# Side-chain replacements in a minibinder against a bacterial NUDIX hydrolase

The surface that the binder covers on its target, a bacterial NUDIX family NTP pyrophosphohydrolase, has both nonpolar and charged parts. Aromatic and proline-rich loops lie alongside strands that expose isoleucine and methionine, with glutamates, lysines and an arginine nearby. All structures and binding outcomes described here are predictions, with no affinity measurement behind them.

Target sequence: MAKKSAGILLFRKNGGQLSVLLVHPGGPFWKNKDAGAWSVPKGEIMEDEDPLERARTEFSEETGQEITGNYIPLAAVTQKGGKKVYCWAVEGNLEASKLSSNTIQIQWPPRSGKMMEIPEVDRWEWFSPEEARIKINPAQVAFIDELEELMNKS

Starting binder, 78 residues: EITLKEFARIINSEEFEDRFEEALKKYGLKLSDLSNAEEMLKEIYDKLEQADENSEEAYLKKALEVIDEQLKKIKEKQ

Here is the predicted structure of the unmutated complex.
């Protein structure tokens, strides 16, 4: 059964120049991976859950901040393994000094008492659309394309 | 593609912990025999990230298969 996630593409315009916020997954598993490894902040949608509310919750957990504004739905994409990702674009900014991520704890080895604390996100960065296409998960490039098209029409 | 939350749920689950401990006993190993514990965990993650099926049940089964292979190799080196 394919899983579903919901995320937020936060964007801003500085001097007419569009940029988007992407996040990099934390932990030792992704430490040396960069191009194609970034993503919109997103999380798994639970049964009967409002996808937009899930996306906003995950955004807050992964950045430490909330964004108020007009959420614009983007066309869903499908990632490797069949996972469907829903996404909303919203215009806003983040306060760099308040950026934070939830952490997850793993006991490894089992029943050893040794705990690993791994942040869900270890980096946050603003990218131009050109840079974002290189950094983002390839399936999510479509989010960047759709956002840029919307901004050109407005 | 496995998420960190899914991975943690599996590694921290009672079933995984029970089956890991059972596998240690199967090969006559103790935690102190696991000098490469961090590499073992990374290998588990990599194998799950590459898995075709993405249910938590499938992930658990695969993780236990990787563990059995890892512990067997450790025992064979003793």
């Amino acid at each position: 059964m394919a899983k579903k996630s919901a995320g937020i593409l936060l964007f801003r315009k500085n001097g007419g120049q569009l940029s988007v916020l992407l996040v990099h997954p934390g932990g030792p598993f992704w430490k040396n991976k960069d191009a194609g490894a970034w993503s919109v902040p997103k999380g798994e949608i639970m049964e009967d859950e409002d996808p937009l509310e899930r996306a906003r919750t995950e955004f807050s957990e992964e950045t430490g901040q909330e964004i108020t504004g007009n959420y614009i739905p983007l066309a869903a994409v499908t990632q490797k393994g069949g996972k469907k990702v829903y996404c909303w674009a919203v215009e806003g900014n983040l306060e760099a000094s308040k950026l934070s991520s939830n952490t997850i704890q793993i006991q490894w080895p089992p029943r050893s008492g040794k705990m690993m604390e791994i942040p869900e996100v270890d980096r946050w960065e603003w990218f131009s659309p050109e840079e974002a296409r290189i950094k983002i998960n390839p399936a999510q490039v479509a989010f960047i394309d759709e956002l840029e098209e919307l901004m050109n029409k407005s | 593609e496995i998420t960190l939350k899914e991975f943690a749920r599996i590694i921290n689950s009672e079933e995984f912990e029970d089956r890991f401990e059972e596998a240690l006993k199967k090969y006559g190993l103790k935690l102190s025999d696991l000098s490469n514990a961090e590499e073992m965990l990374k290998e588990i993650y990599d194998k799950l990230e590459q898995a075709d099926e993405n249910s938590e049940e499938a992930y658990l089964k695969k993780a236990l298969e990787v563990i059995d292979e890892q512990l067997k190799k450790i025992k064979e080196k003793q």

In the starting model, the binder's first helix crosses target F29, I106 and I118 and pairs its K5 with target E58, E61 and E120. Its second helix meets target W108, P110 and R111, and its third lies against target F29, W30 and W108. Each variant is built on the running best, initially this design, and compared with it.

## 1. E14Q

E14Q in the binder is predicted to produce binding equivalent to that of the running best, and is not kept. Position 14, in the second helix, only grazes target R111 as either glutamate or glutamine. Its negative charge therefore seems to contribute little here.

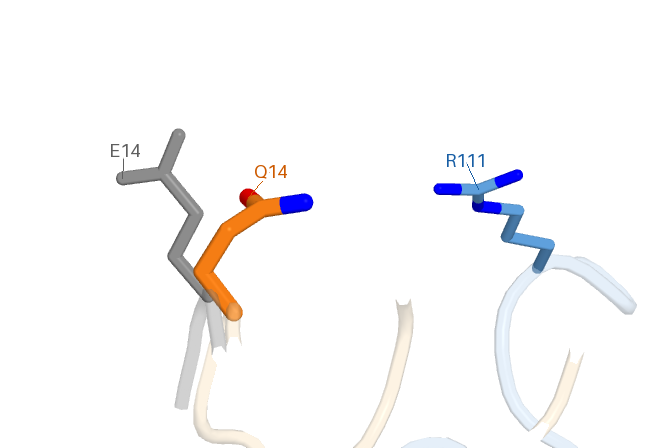
E14Q beside target R111, with the old side chain in gray, the new one in orange and target residues in blue. These views use one predicted model apiece and draw its polar contacts as dashes; the text counts only contacts that most of the models share.

## 2. E1R and F16V

Against the target, the E1R/F16V variant is computed to perform on par with the running best, which stands. At the binder's N-terminus, arginine exchanges a hydrogen bond to target Q79 for one to the target G36 backbone, and rests on target W30. In the second helix, valine gives up the phenylalanine's packing on target W108 and scarcely reaches P110. Binder M40 and I67 now meet W108, which may compensate.

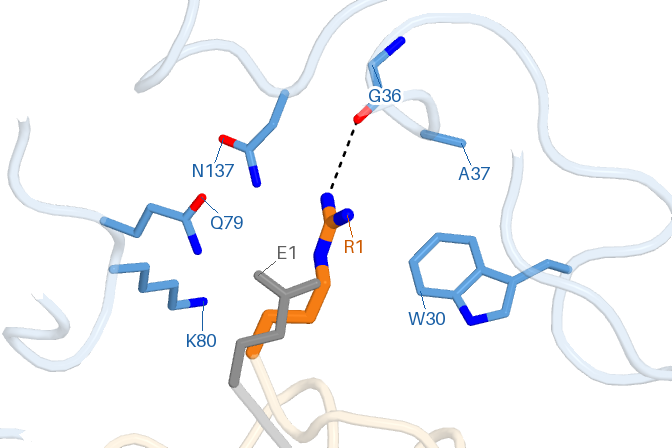
E1R with target W30, G36, Q79 and N137.

## 3. L31F and Y45L

The L31F and Y45L replacements together are predicted to spare affinity for the target, and neither is retained. Loop residue 31 keeps target P109 but loses S112. In the third helix, leucine cannot form the tyrosine's hydrogen bond to target W30, yet packs against both F29 and W30. Nonpolar contact appears to be an adequate substitute.

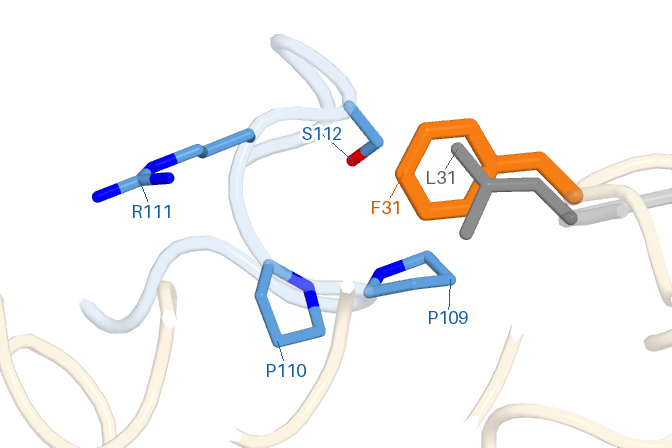
L31F with target P109, P110, R111 and S112.

## 4. I11V and F16Y

I11V and F16Y may leave the binder as potent at binding as the running best, according to the prediction, so nothing changes. The shorter valine in the first helix holds target W108 but no longer reaches I106. Tyrosine preserves the ring at position 16 and its contacts with target W108 and P110. Both replacements are conservative, which probably explains the tolerance.

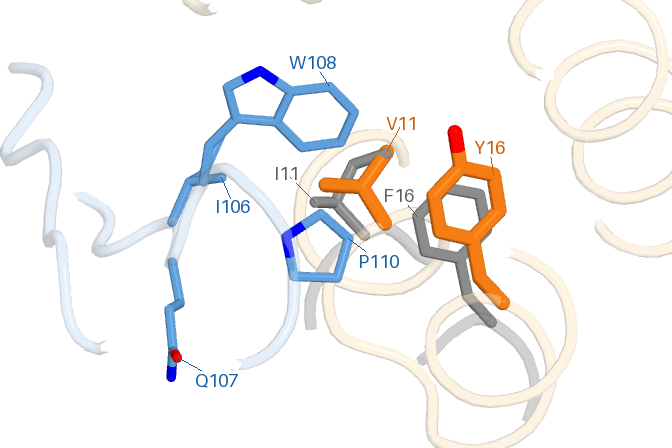
F16Y and I11V with target I106, Q107, W108 and P110.

## 5. Y45F

In simulations of the complex, the Y45F variant is predicted to bind more favorably than the running best and takes its place. Removing the hydroxyl ends the hydrogen bond to target W30, and the ring now packs on W30 as well as F29. Binder L4 also gains contact with W30, and binder E49 forms a salt bridge with target K33. A plausible inference is that phenylalanine fits this aromatic pair more snugly. Nonpolar character may not suffice, since leucine, alongside L31F, brought no gain.

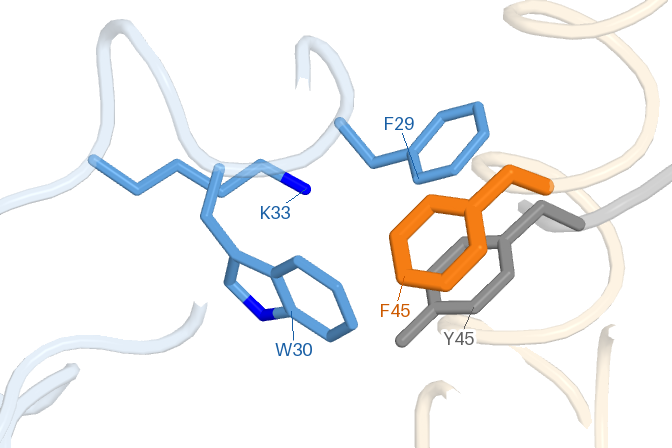
Y45F with target F29, W30 and K33.

## 6. E1D and K5R

E1D and K5R, added to the Y45F binder, produce tighter predicted binding, and both are carried forward. Residue 1, which hydrogen-bonds to target N137 in the running best, still does so as aspartate. In the first helix, arginine retains the lysine's salt bridges to target E58, E61 and E120 but loses its packing on I104 and E120. Elsewhere, binder E6 gains target K83 and binder N54 meets target G81. The broad guanidinium group may span the acidic cluster better, although neither replacement is tested alone.

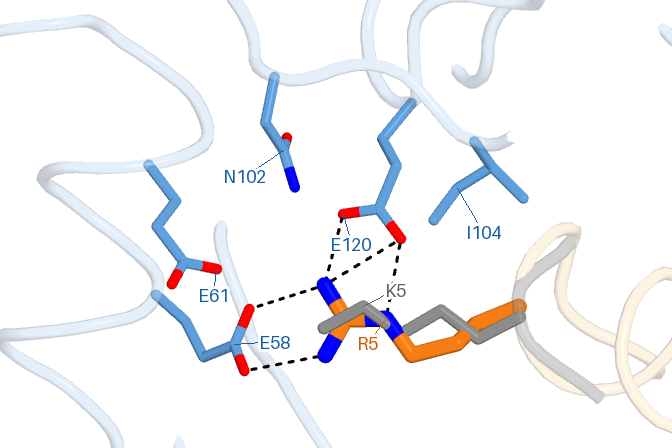
K5R with target E58, E61, I104 and E120.

## 7. E6D and L41Y

Against the target, the E6D/L41Y variant is predicted to perform far worse than the running best, and is discarded. The shorter aspartate in the first helix keeps a salt bridge to target K3 but loses K83. Tyrosine in the third helix stays on target W108 and M116 while shifting from F29 to P28. Binder L4 also loses target F29, W30 and E120. The larger ring may disturb the shared nonpolar packing, but its effect cannot be separated from that of E6D.

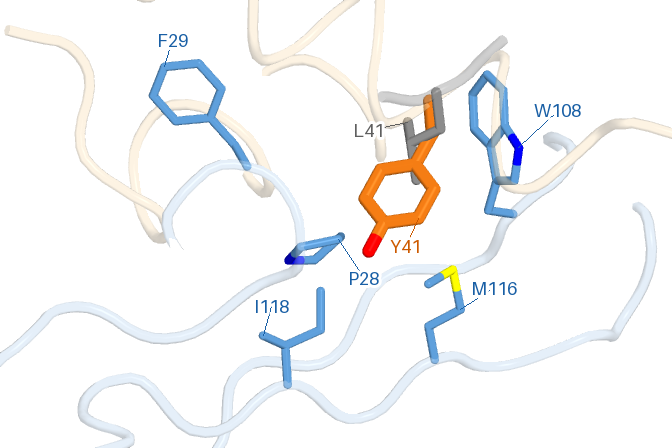
L41Y with target P28, F29, W108, M116 and I118.

## 8. E17Y and L31E

E17Y and L31E jointly spare the computed affinity and are not adopted. Tyrosine in the second helix loses the salt bridge to target R111, but still packs on P110 and R111 and adds a hydrogen bond to Q107. Glutamate at position 31 keeps target P109 and loses S112. Binder E14 now pairs with R111, suggesting that neighboring acids can stand in for one another.

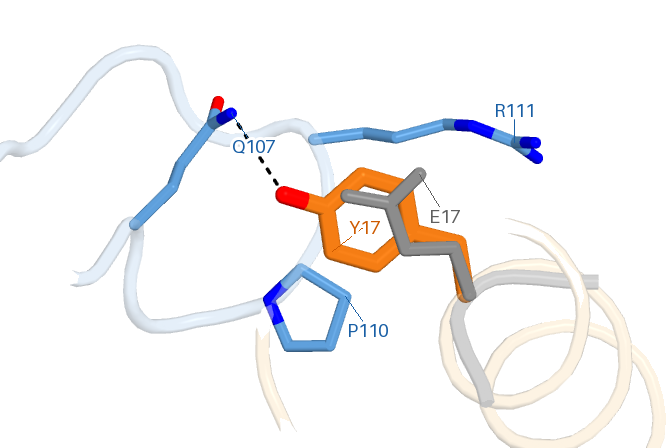
E17Y with target Q107, P110 and R111.

## 9. D52E

D52E is expected to leave the binder as potent at binding as the running best, which remains. This loop residue makes only glancing contact with target G81 before and after. Lengthening the side chain preserves its charge and finds no new partner.

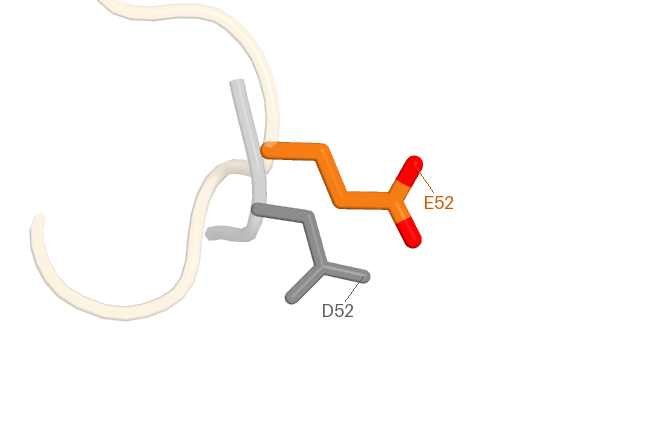
D52E, with no target residue near enough to be drawn.

## 10. T3K and A37M

In simulations, the T3K/A37M variant is predicted to bind less favorably than the running best and is dropped. Near the N-terminus, a barely engaged threonine becomes a lysine that forms salt bridges with target E62 and E120 and a hydrogen bond to the target K42 backbone. Methionine in the third helix keeps the backbone hydrogen bond to target W108 and the contact with P109, and adds packing on W108.

These gains come with losses: binder L4 leaves target W30, binder F20 leaves W108, and binder R5 approaches the like-charged target R54. Either larger side chain might be displacing its neighbors.

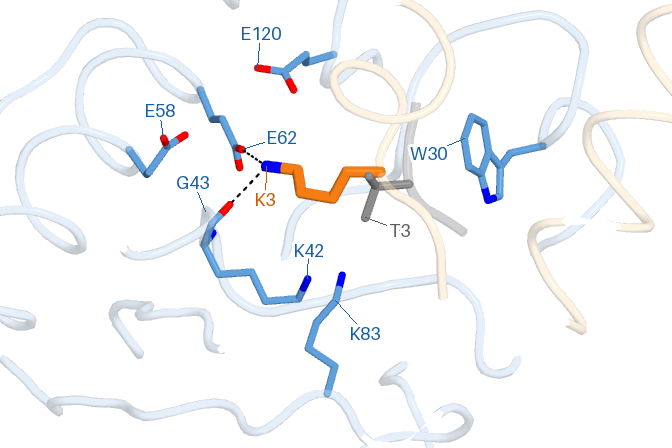
T3K with target W30, K42, E62, K83 and E120.

## 11. F16L and S55D

F16L and S55D produce far looser predicted binding than the running best, and both are rejected. Binder F16 had packed on target W108 and P110, whereas loop residue S55 had no stable target contact. The variant cannot be placed reliably on the target, so its contacts offer no explanation. Since valine at position 16 was tolerated alongside E1R, loss of the ring cannot simply be blamed.

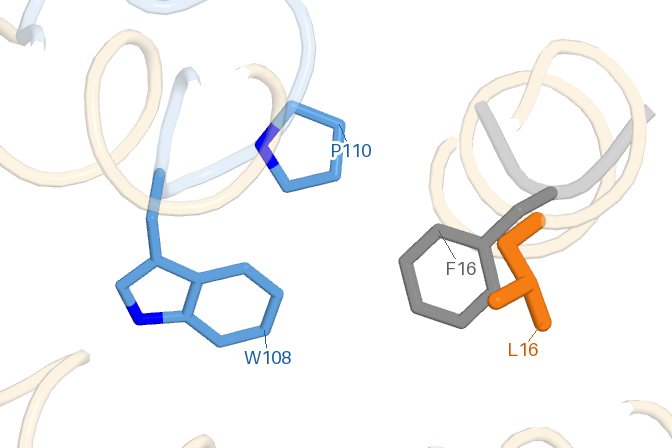
F16L with target W108 and P110, the variant being laid onto the earlier design's pose.

## 12. L4V

Against the target, the L4V variant is modelled to perform on par with the running best, and leucine stays. Valine at the start of the first helix keeps target W30, I118 and E120 but loses F29 and I104. Binder K42 picks up target F29 and binder M40 reaches target W108, perhaps offsetting the smaller side chain.

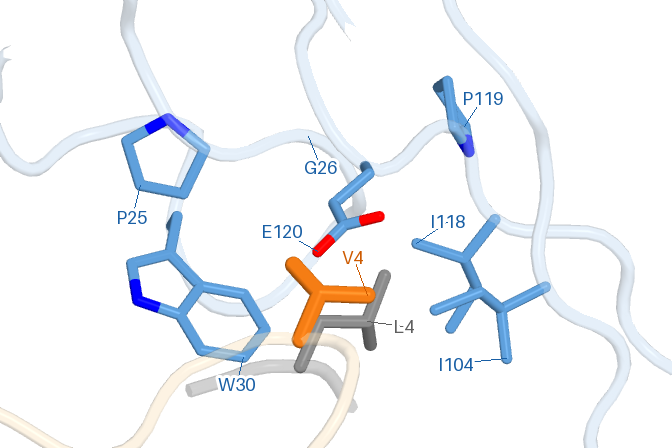
L4V with target W30, I104, I118 and E120.

## 13. F16Y

The F16Y replacement alone is predicted to spare affinity, and is not taken up. The ring still lies on target W108 and P110, while binder F20 loses W108, as it did in variant 4. The added hydroxyl finds no hydrogen-bonding partner on the target and apparently offers no advantage.

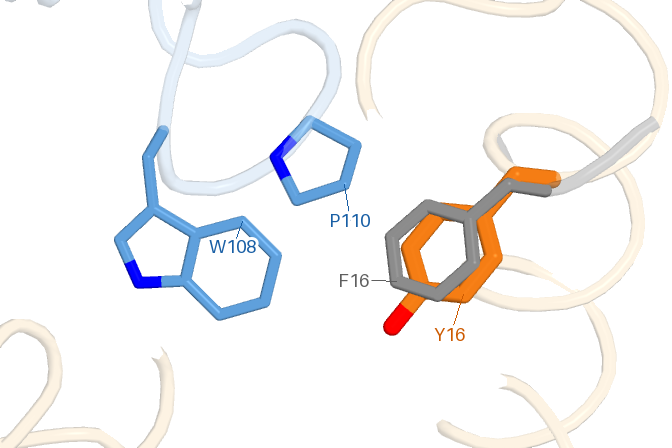
F16Y with target W108 and P110.

## 14. E17I and Y59F

E17I and Y59F may render the binder less potent at binding, by prediction, so the running best holds. Isoleucine keeps the packing on target P110 and R111 but forfeits the salt bridge. In the fourth helix, residue 59 loses its marginal contact with target K3. Unlike in variant 8, no new polar contact to target Q107 or R111 makes up for the missing acid. That could explain the difference, though Y59F may contribute.

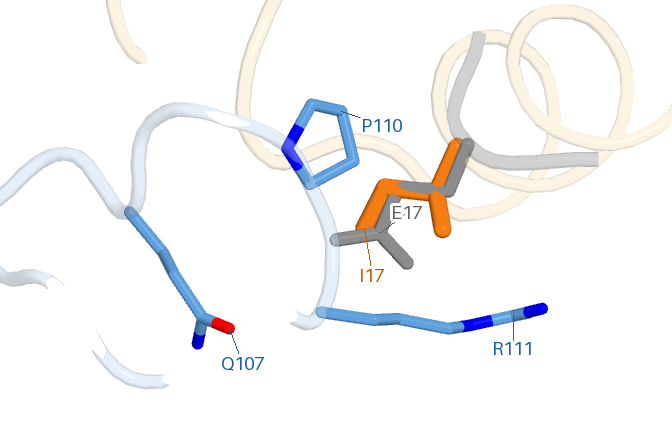
E17I with target Q107, P110 and R111.

## 15. L4M and E56A

In simulations, the L4M/E56A variant is computed to bind less favorably than the running best and is set aside. Methionine retains target F29 and I118 but loses W30, I104 and E120. Alanine in the fourth helix removes a faint contact with target K3. As valine was tolerated at position 4, the site may prefer a compact, branched side chain to a long, flexible one, although the charge lost at position 56 could also matter.

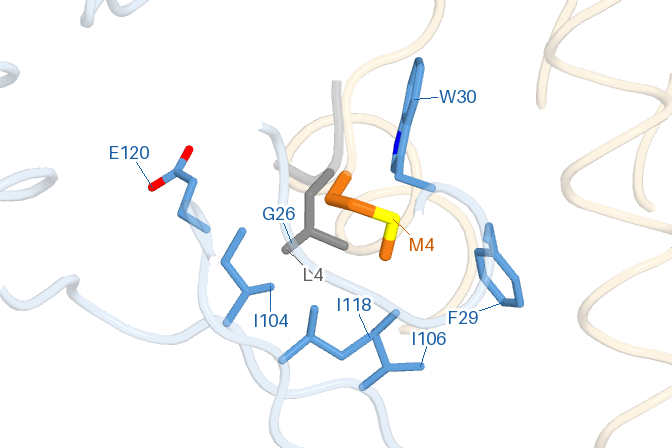
L4M with target F29, W30, I104, I118 and E120.

## 16. I2D and E21Y

I2D and E21Y produce far looser computed binding than the running best, and neither is kept. Near the N-terminus, an isoleucine that only brushed target W30 becomes an aspartate with salt bridges to target K42 and K83 and hydrogen bonds to target S5 and the E44 backbone. Tyrosine in the second helix trades the salt bridge to target R111 for packing and a backbone hydrogen bond at P110.

Meanwhile, binder D1 loses target N137, binder L4 loses W30 and binder E6 loses K83. The new aspartate may pull the N-terminus out of position, but the contacts do not establish which replacement causes so large a loss.

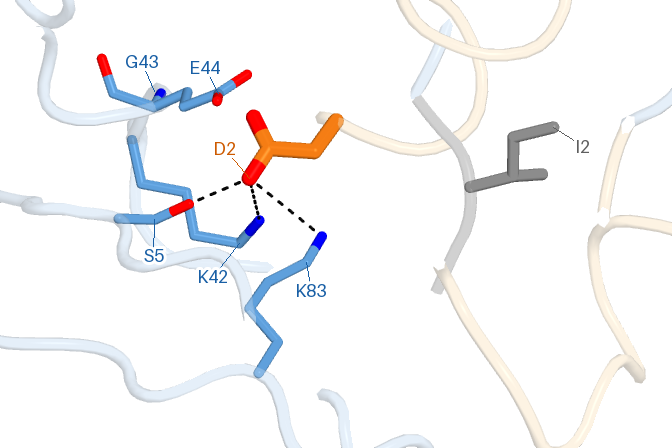
I2D with target S5, K42, E44 and K83, the old binder being laid onto the new pose.

## 17. E38M and F45Y

Against the target, the E38M/F45Y variant is predicted to perform on par with the running best, which is retained. Methionine in the third helix packs on target P28 and M116, where glutamate only skimmed W108. Tyrosine regains its hydrogen bond to target W30 and packs on F29 and W30, but binder L4 loses target W30, I104 and I118. Given variant 5, a gain from methionine might be masking a cost from tyrosine, though E38M is never isolated.

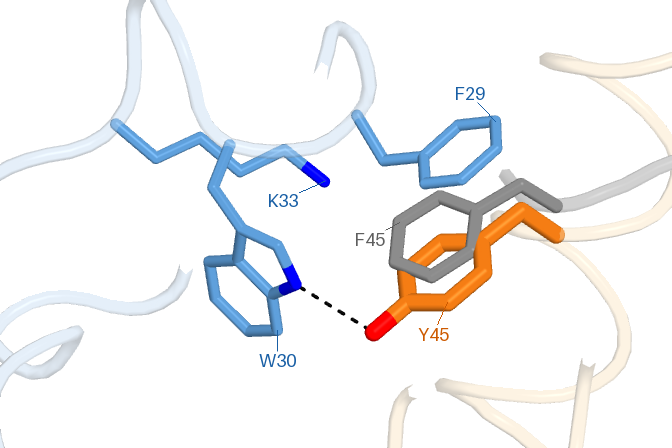
F45Y with target F29, W30 and K33.

## 18. Y59W

The Y59W replacement spares predicted affinity and is not adopted. The larger ring turns a marginal contact with target K3 into packing, and binder D1 gains a backbone hydrogen bond to target K80. Binder E6, however, loses its salt bridge to K3, so the changes may cancel.

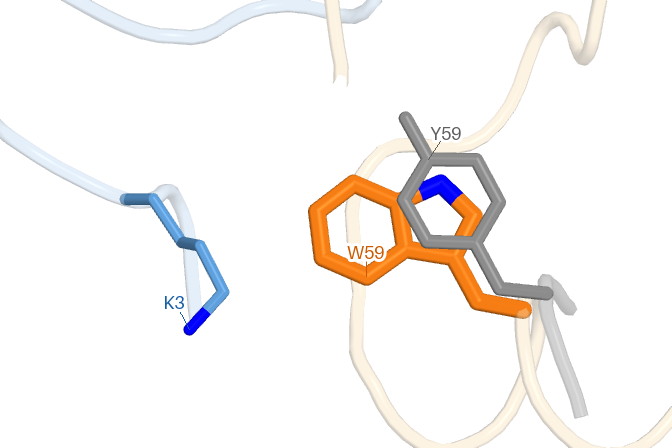
Y59W with target K3.

## What the target wants from a binder

The overall best design is variant 6, which carries E1D, K5R and Y45F. It is predicted to bind better than the starting design, through a confidently modelled interface.

Final binder: DITLREFARIINSEEFEDRFEEALKKYGLKLSDLSNAEEMLKEIFDKLEQADENSEEAYLKKALEVIDEQLKKIKEKQ

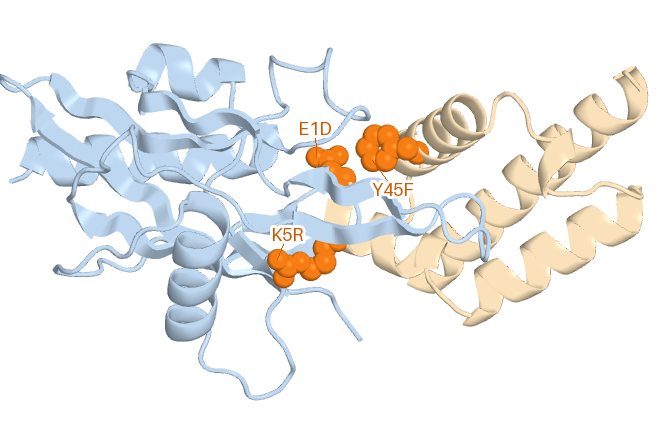
The final complex, with the target in pale blue, the binder in pale orange and the side chains that differ from the start as orange spheres.

The predictions favor close nonpolar coverage of target F29, W30, I106 and W108, supplied by binder L4, F7, A8, I11, F16, F20, L41, I44 and F45. Phenylalanine at position 45 is the only replacement to improve predicted binding by itself. Position 4 accepts leucine or valine, and position 16 accepts phenylalanine or tyrosine. Binder N12 and the A37 backbone add hydrogen bonds along the target's Q105–W108 stretch, although N12 is never varied.

Around this core, the predictions favor complementary charge. Arginine at binder position 5, introduced together with D1, faces target E58, E61 and E120. Binder acids at 17, 18 and 21 meet target R111, while E6 meets target K3 and K83, and D46 and E49 meet target K33.

The models caution against extra bulk at binder positions 37 and 41, methionine at 4, new charges at 2 and 3, and removing an acid near target R111 without compensation. They also disfavor F16L combined with S55D. Each warning comes from paired replacements, so individual blame remains uncertain. Single changes at the peripheral positions 14, 52 and 59 make little predicted difference, and new contacts are a poor guide to improvement when established ones are lost alongside them.